Client: My target is a DUF427 domain-containing protein from Alphaproteobacteria, possibly just one domain of it, and my binder is a nanobody.

Target sequence: MARATLNGVVLADSEAVEIVEGCLYFPGDRVAVERLEPCRIRTICPWRGVATYYDVRVDDHVEPAAAWSYEEPKRRARRLEGHVAFWKAIDVEP

Starting nanobody: QVQLVESGGGLVQPGGSLRLSCAASGRTFSDDQMNWVRQPPGKGLEWVSGISSSGRTKTYADSVEGRFTIIRDNDKKMVYLQMTSLKTEDTAVYYCAKGEYTPFGLLLDYEGQGTQVTVSS

A model of the two together, with the target as the first chain:
């Protein structure tokens, strides 16, 4: 059971995740999407495509741009479509 | 702290041309790698083109290469996108964005309202 938490609050948990370059990608239906607020940060990767970033909110605490997803990944990264990954202060346990 | 204002969008027929403008303010514009990105109706943001801080290196998405040209004028703090041979799939809101290369790829931060381009018969 992989899990992502911030300040003891579960943001995602799943028995199945995609692992790409050391990052765990949680299926979107296993993510507390109500705690994710889209922001205007993007990264462009030549083979993955464009990552959309989200601020992560737990109560009054906001971690800016602490989660990302590929809404329209390139062909080689289709398995990541709709999956969410976390970084920064988000605790990710495989 | 760059503020970016996009303009020059409009309604054009397929095969037509438009030139988009991006006016920037801030002390470090000439140091910034700059980009155009777009959001087609009902879709996510896609990268269109980028230009190095000096203007010497220009890059394009495959879908626009040969049709679009990115240009910058550092004295006027302007970035332009000259679009020709426009297609209906070019319909989108276009934004300009400051970029930064990172190990995860090109990080983009866009702040403006964007400018609507509509390509329709």
């Amino acid at each position: 059971m992989a899990r992502a938490t911030l300040n003891g609050v579960v943001l995602a948990d799943s028995e199945a995740v995609e692992i790409v370059e050391g990052c765990l990608y949680f299926p979107g239906d296993r993510v507390a999407v109500e705690r994710l607020e889209p922001c205007r940060i993007r990264t462009i990767c030549p083979w993955r495509g464009v990552a959309t970033y989200y601020d992560v909110r737990v109560d009054d605490h906001v971690e800016p741009a602490a989660a990302w997803s590929y809404e329209e990944p390139k062909r080689r990264a289709r398995r990541l479509e709709g999956h969410v990954a976390f970084w920064k202060a988000i605790d990710v346990e495989p | 702290q760059v503020q970016l204002v996009e303009s020059g969008g409009g309604l054009v027929q397929p095969g037509g041309s438009l030139r988009l403008s991006c006016a920037a303010s801030g002390r470090t514009f000439s140091d910034d790698q700059m980009n155009w990105v777009r959001q087609p109706p009902g879709k996510g943001l896609e990268w269109v083109s980028g230009i190095s801080s000096s203007g010497r290196t220009k890059t394009y998405a495959d879908s626009v290469e040969g049709r679009f040209t990115i240009i910058r004028d550092n004295d006027k703090k302007m970035v332009y996108l000259q679009m020709t041979s426009l297609k209906t799939e070019d319909t989108a809101v276009y934004y300009c964005a400051k970029g930064e290369y990172t190990p995860f790829g090109l990080l983009l931060d866009y702040e403006g309202q964007g400018t609507q381009v509509t390509v329709s018969s």

Where do they meet?

Consultant: The site centres on a target strand, I41 to I44, with R40 in the loop before it and the aromatic Y53, W68 and W87 nearby. The nanobody's CDR3 runs alongside that strand, while its framework residues L45 and W47 rest against target R42 and I44, respectively. Numbering is sequential along each chain, not an antibody scheme. All structures and outcomes here are computed, and none is measured.

Client: The first step is L106R/L108K. How does it fare?

Consultant: It ranks worse than the start. Both CDR3 leucines lie against target I44, and their backbones hydrogen-bond to the target backbone, L106 at I44 and L108 at R42. The variant has no reliable pose. Positive charges probably suit neither that hydrophobic side chain nor the nearby arginines, though the two substitutions can't be judged separately.

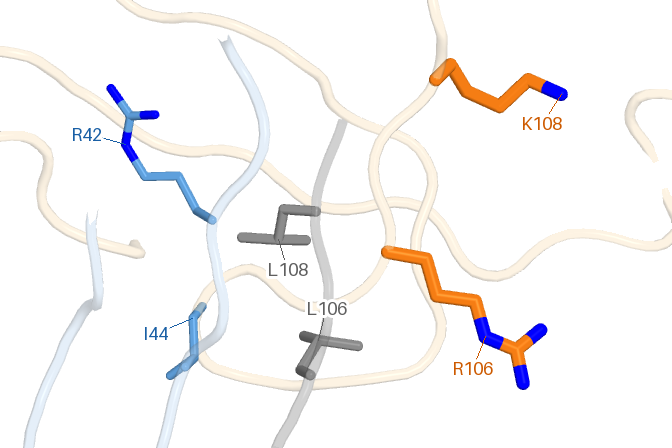
L106R/L108K laid onto the earlier pose near target R42 and I44, with old side chains gray, new ones orange and target residues blue. In every panel, a dashed line is a polar contact in that particular model; the text follows the consensus of the predictions, so the two can differ.

Client: What about D109S, further along CDR3?

Consultant: Predicted affinity is about the same, so the starting design stays. Binder D109 leans on target I41, whereas serine only grazes R40 and I41. Meanwhile, binder Y110 gains a backbone-to-backbone hydrogen bond with target R40. The lost packing and the new bond may roughly cancel.

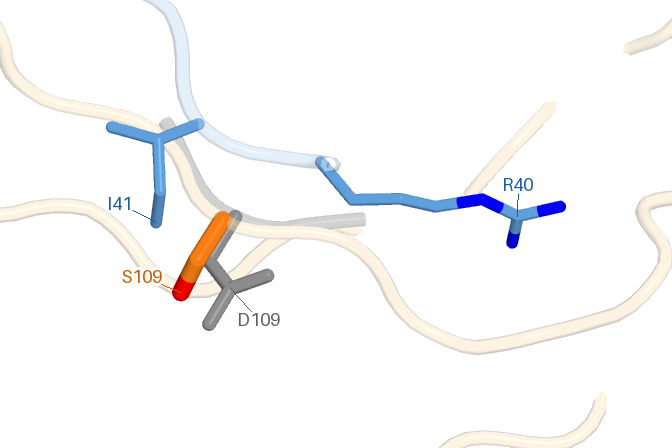
D109S beside target R40 and I41.

Client: And L107I?

Consultant: That underperforms in silico. Binder L107 covers target I41 and T43, on the opposite face of the strand from R42 and I44, and with isoleucine the complex can't be placed with confidence. Both residues are hydrophobic, so shape is the likelier cause: isoleucine branches closer to the backbone.

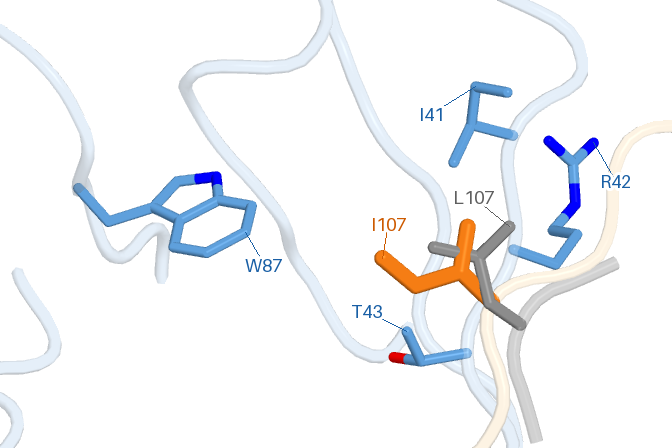
L107I with target I41, R42, T43 and W87.

Client: What does G105V/Y110E do?

Consultant: Predicted affinity decreases. Binder G105 hardly reaches target I44, but Y110 lies against target R40 and hydrogen-bonds to R42. No dependable pose emerges for the variant. Valine may restrict the loop's backbone, glutamate may lose the ring's packing, or both.

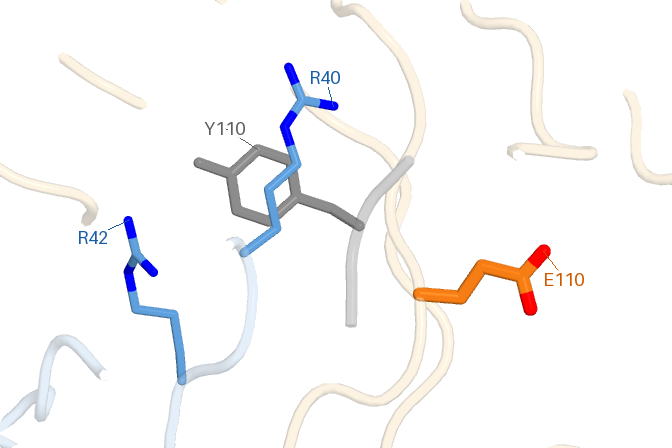
Y110E, from the variant laid onto the earlier pose, with target R40 and R42.

Client: How does L108W compare?

Consultant: It is inferior by the score, leaving the start as the best design so far. Leucine here combines a backbone bond to target R42 with side-chain contact to I44. Tryptophan leaves the pose uncertain, perhaps because its ring is too bulky where the two backbones come close.

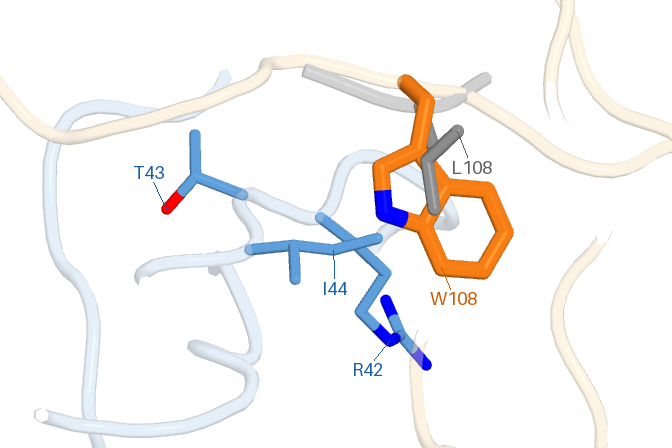
L108W next to target R42, T43 and I44.

Client: What happens with F104L?

Consultant: It ranks better and becomes the best design so far. In the middle of CDR3, phenylalanine contacts target W87, while leucine reaches both W68 and W87. A smaller, nonplanar side chain may fit these rings more comfortably. The gain comes even though binder L45 loses its packing against target R42, and binder L106 its packing against I44.

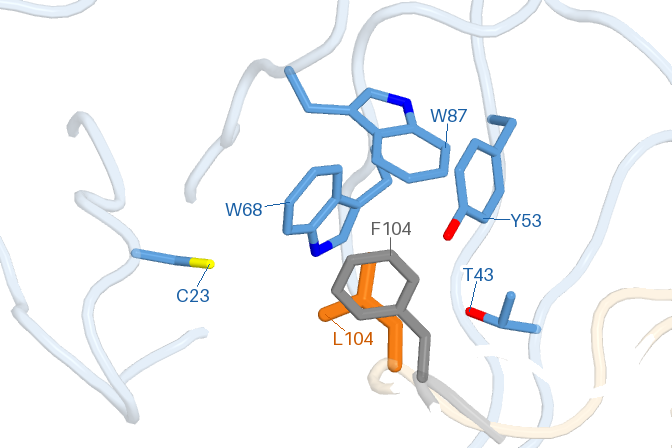
F104L among target C23, T43, Y53, W68 and W87.

Client: With L104 carried forward, what about Y110E alone?

Consultant: The variant ranks worse. Tyrosine rests on target R40 in this design, and glutamate gives no trustworthy pose. An acid might seem a natural partner for arginine, but the result suggests that a broad ring against the arginine is worth more here than an opposite charge.

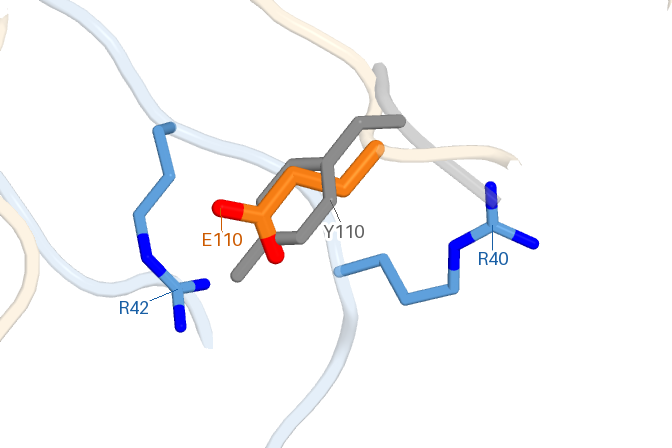
Y110E beside target R40 and R42.

Client: And L104D?

Consultant: Predicted affinity decreases sharply. Leucine sits against target W68 and W87, whereas the aspartate variant has no well-defined placement. Burying a carboxylate against tryptophans means stripping away its water with little in return, which probably accounts for the loss.

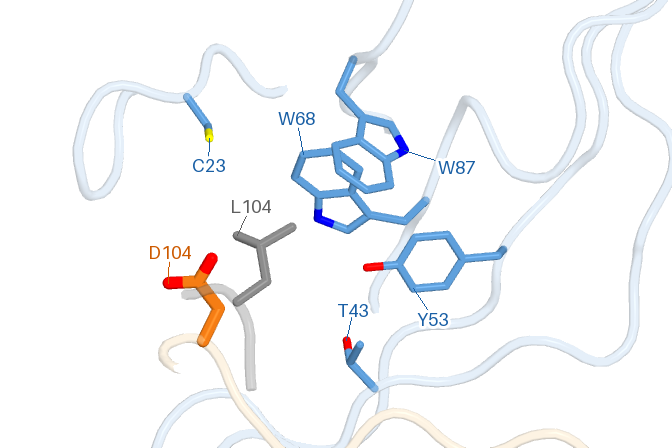
L104D among target C23, T43, Y53, W68 and W87.

Client: The next step is L106T/L108N. What comes of it?

Consultant: It underperforms by a wide margin in silico. Binder L106 and L108 make the backbone bonds to target I44 and R42, and L108 also touches the I44 side chain. The variant's pose is unreliable. Threonine and asparagine could in principle make the same backbone bonds, so that pairing may need hydrophobic support from one or both side chains.

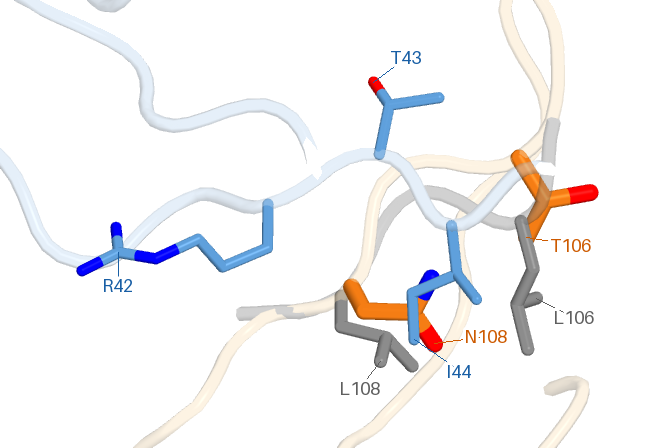
L106T/L108N along target R42, T43 and I44.

Client: What about L108V?

Consultant: This is superior by the score, and V108 joins L104 in the best design so far. Valine keeps the backbone bond to target R42 and the contact with I44, and adds packing against R42. Its compact, beta-branched side chain favors an extended backbone, which plausibly suits pairing with a strand.

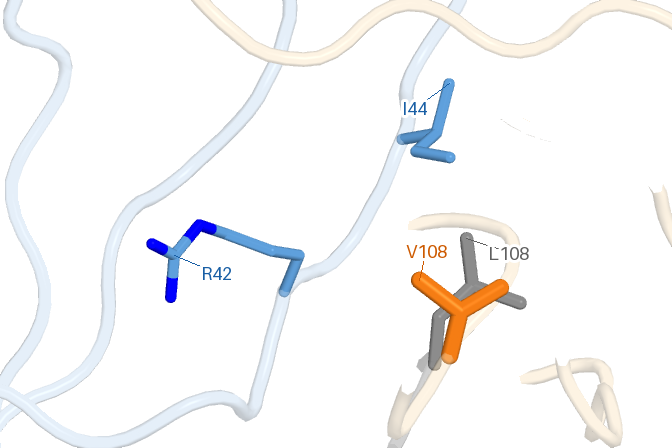
L108V with target R42 and I44.

Client: How does L107I/V108W fare?

Consultant: It ranks far worse. Binder L107 covers target I41 and T43 while V108 covers R42 and I44, so this step alters the contacts on both faces of the strand, and no convincing pose remains. Isoleucine at 107 and tryptophan at 108 each rank worse singly in earlier steps, so both may contribute.

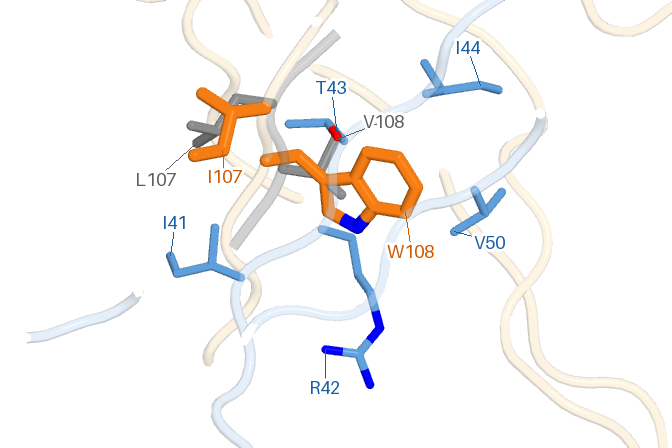
L107I/V108W with target I41, R42, T43, I44 and V50.

Client: And T102I, earlier in CDR3?

Consultant: Predicted affinity increases, and I102 is kept alongside L104 and V108. Threonine only brushes target T43, whereas isoleucine settles against it. Trading a hydroxyl for a larger hydrocarbon branch probably fills space that threonine leaves open.

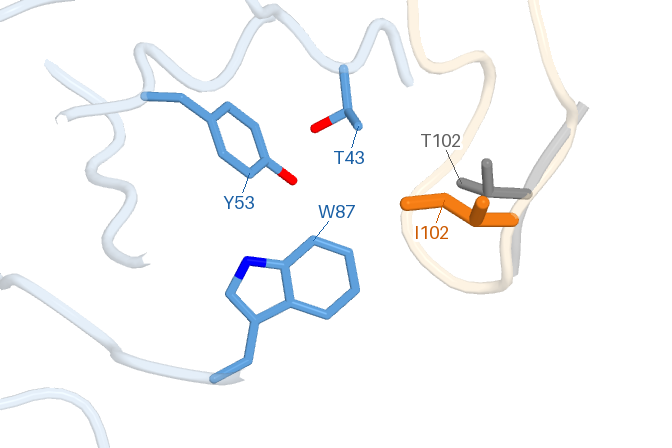
T102I near target T43, Y53 and W87.

Client: What does V108Q do?

Consultant: It is far inferior by the score. Valine bonds to the backbone of target R42 and nestles against R42 and I44; with glutamine, the binding arrangement is unresolved. As a single substitution, it suggests that a longer, polar side chain is a poor replacement for compact hydrophobic contact here.

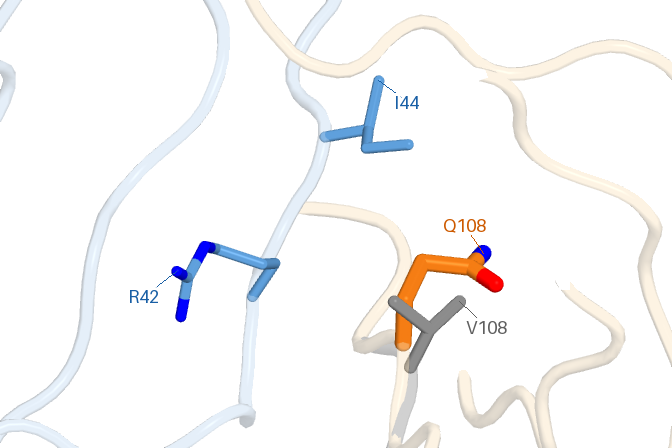
V108Q beside target R42 and I44.

Client: What about K58I, at the end of CDR2?

Consultant: It ranks about level with the best design so far and isn't kept. Neither lysine nor isoleucine makes a lasting contact with the target, so the added hydrophobic surface presumably has nothing to act on.

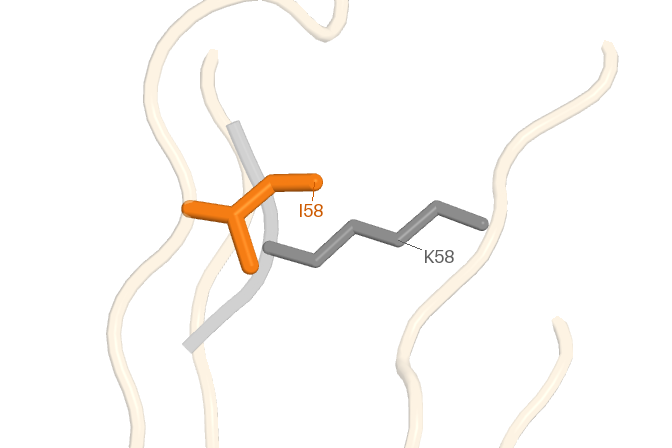
K58I, with no target residue close enough to be drawn.

Client: How about L106V/V108A?

Consultant: Predicted affinity decreases steeply. These binder positions pair with the target backbone at I44 and R42, and shortening both side chains leaves no credible pose. Alanine may be too small to replace valine's packing on those two residues, but the substitution at 106 could also be responsible.

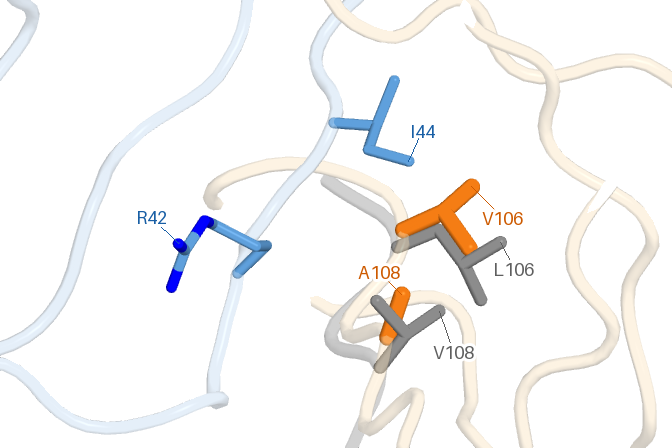
L106V/V108A with target R42 and I44.

Client: And P103A?

Consultant: The two are comparable in silico, so proline stays. Either residue at this CDR3 position merely skims target R48. Binder I102 picks up a contact with target W87 in the variant, without a clear benefit. The loop doesn't appear to depend on proline's rigidity.

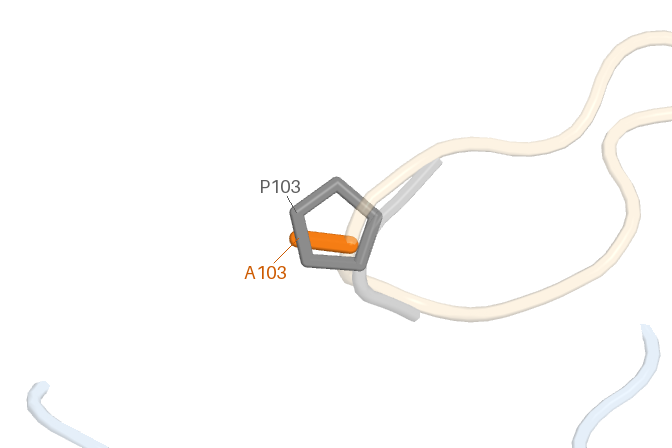
P103A, with no target residue near enough to be shown.

Client: What happens with D32Y, in CDR1?

Consultant: It underperforms in silico and is dropped. Neither aspartate nor tyrosine touches the target consistently, so the contacts don't explain this result.

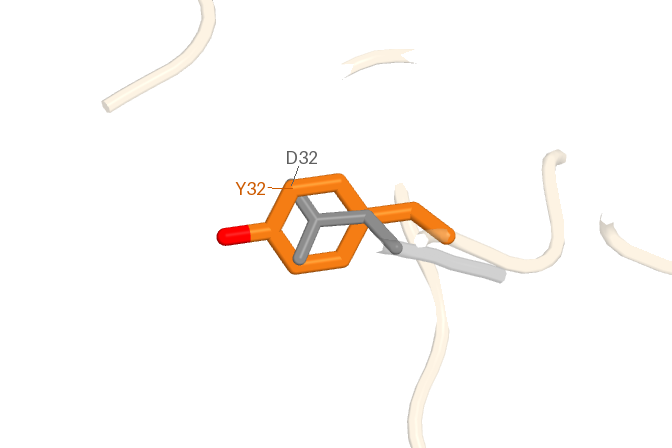
D32Y, with no target residue within drawing range.

Client: How does T28G/D109S turn out?

Consultant: It outperforms the best design so far in silico, and both substitutions are kept. Binder position 28, in CDR1, has no stable target contact before or after. Serine at 109 again gives up packing on target I41, only grazing it and R40, while binder Y110 gains a backbone-to-backbone bond with target R40 and a hydrogen bond to R42. Those bonds may help, but D109S alone is neutral in the starting design and T28G is never tried alone, so neither can take the credit.

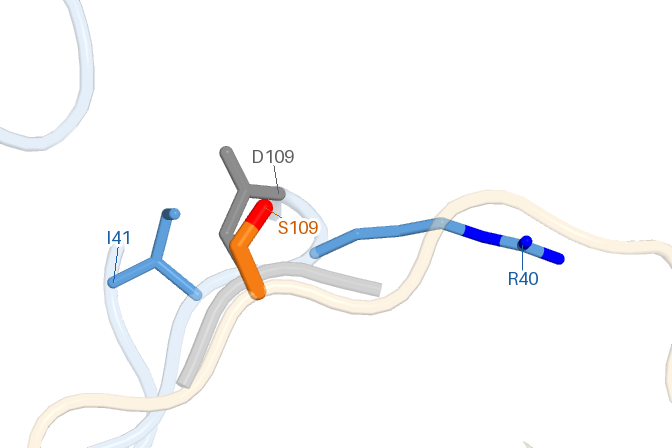
The D109S substitution of this pair, beside target R40 and I41.

Client: Which design comes out best overall?

Consultant: The one carrying T28G/T102I/F104L/L108V/D109S. It ranks far better than the start, and its interface is predicted with confidence.

Final sequence: QVQLVESGGGLVQPGGSLRLSCAASGRGFSDDQMNWVRQPPGKGLEWVSGISSSGRTKTYADSVEGRFTIIRDNDKKMVYLQMTSLKTEDTAVYYCAKGEYIPLGLLVSYEGQGTQVTVSS

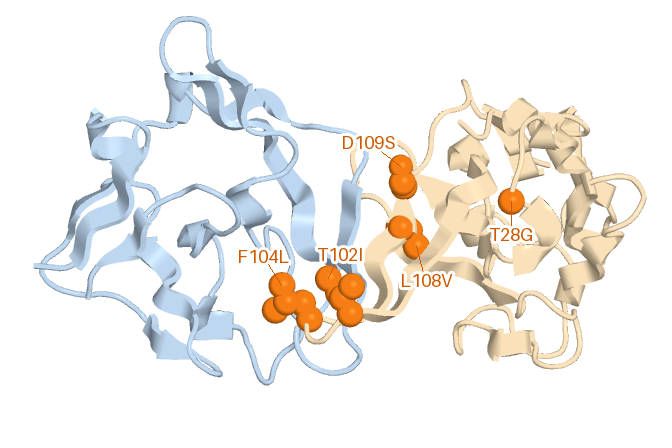
The whole final complex, with the target pale blue, the binder pale orange and side chains that differ from the start as orange spheres.

Client: So what does this target want from a binder?

Consultant: The predictions favor a CDR3 that pairs with the target strand, backbone to backbone: binder L106 with target I44, V108 with R42, and Y110 with R40. The backbones of binder E111 and G112 also hydrogen-bond to target R40, and binder W47 and L106 rest on target I44.

Around that pairing, they favor hydrophobic side chains of particular shapes. Valine ranks best of those tried at binder 108, against target R42 and I44. Leucine is preferred to isoleucine at 107, over target I41 and T43, and tyrosine to glutamate at 110, against target R40 and R42. Toward the aromatic patch, they favor isoleucine at 102, which contacts target T43 and W87 in the final design, and leucine at 104, which ends up against target W68.

They disfavor acids at binder 104 or 110, and tryptophan or glutamine at 108. Making 106 and 108 jointly charged, polar or smaller also lowers predicted affinity, although 106 is never changed alone. Despite the site's arginines, the modelled preference is for backbone pairing supported by closely fitting, largely nonpolar side chains.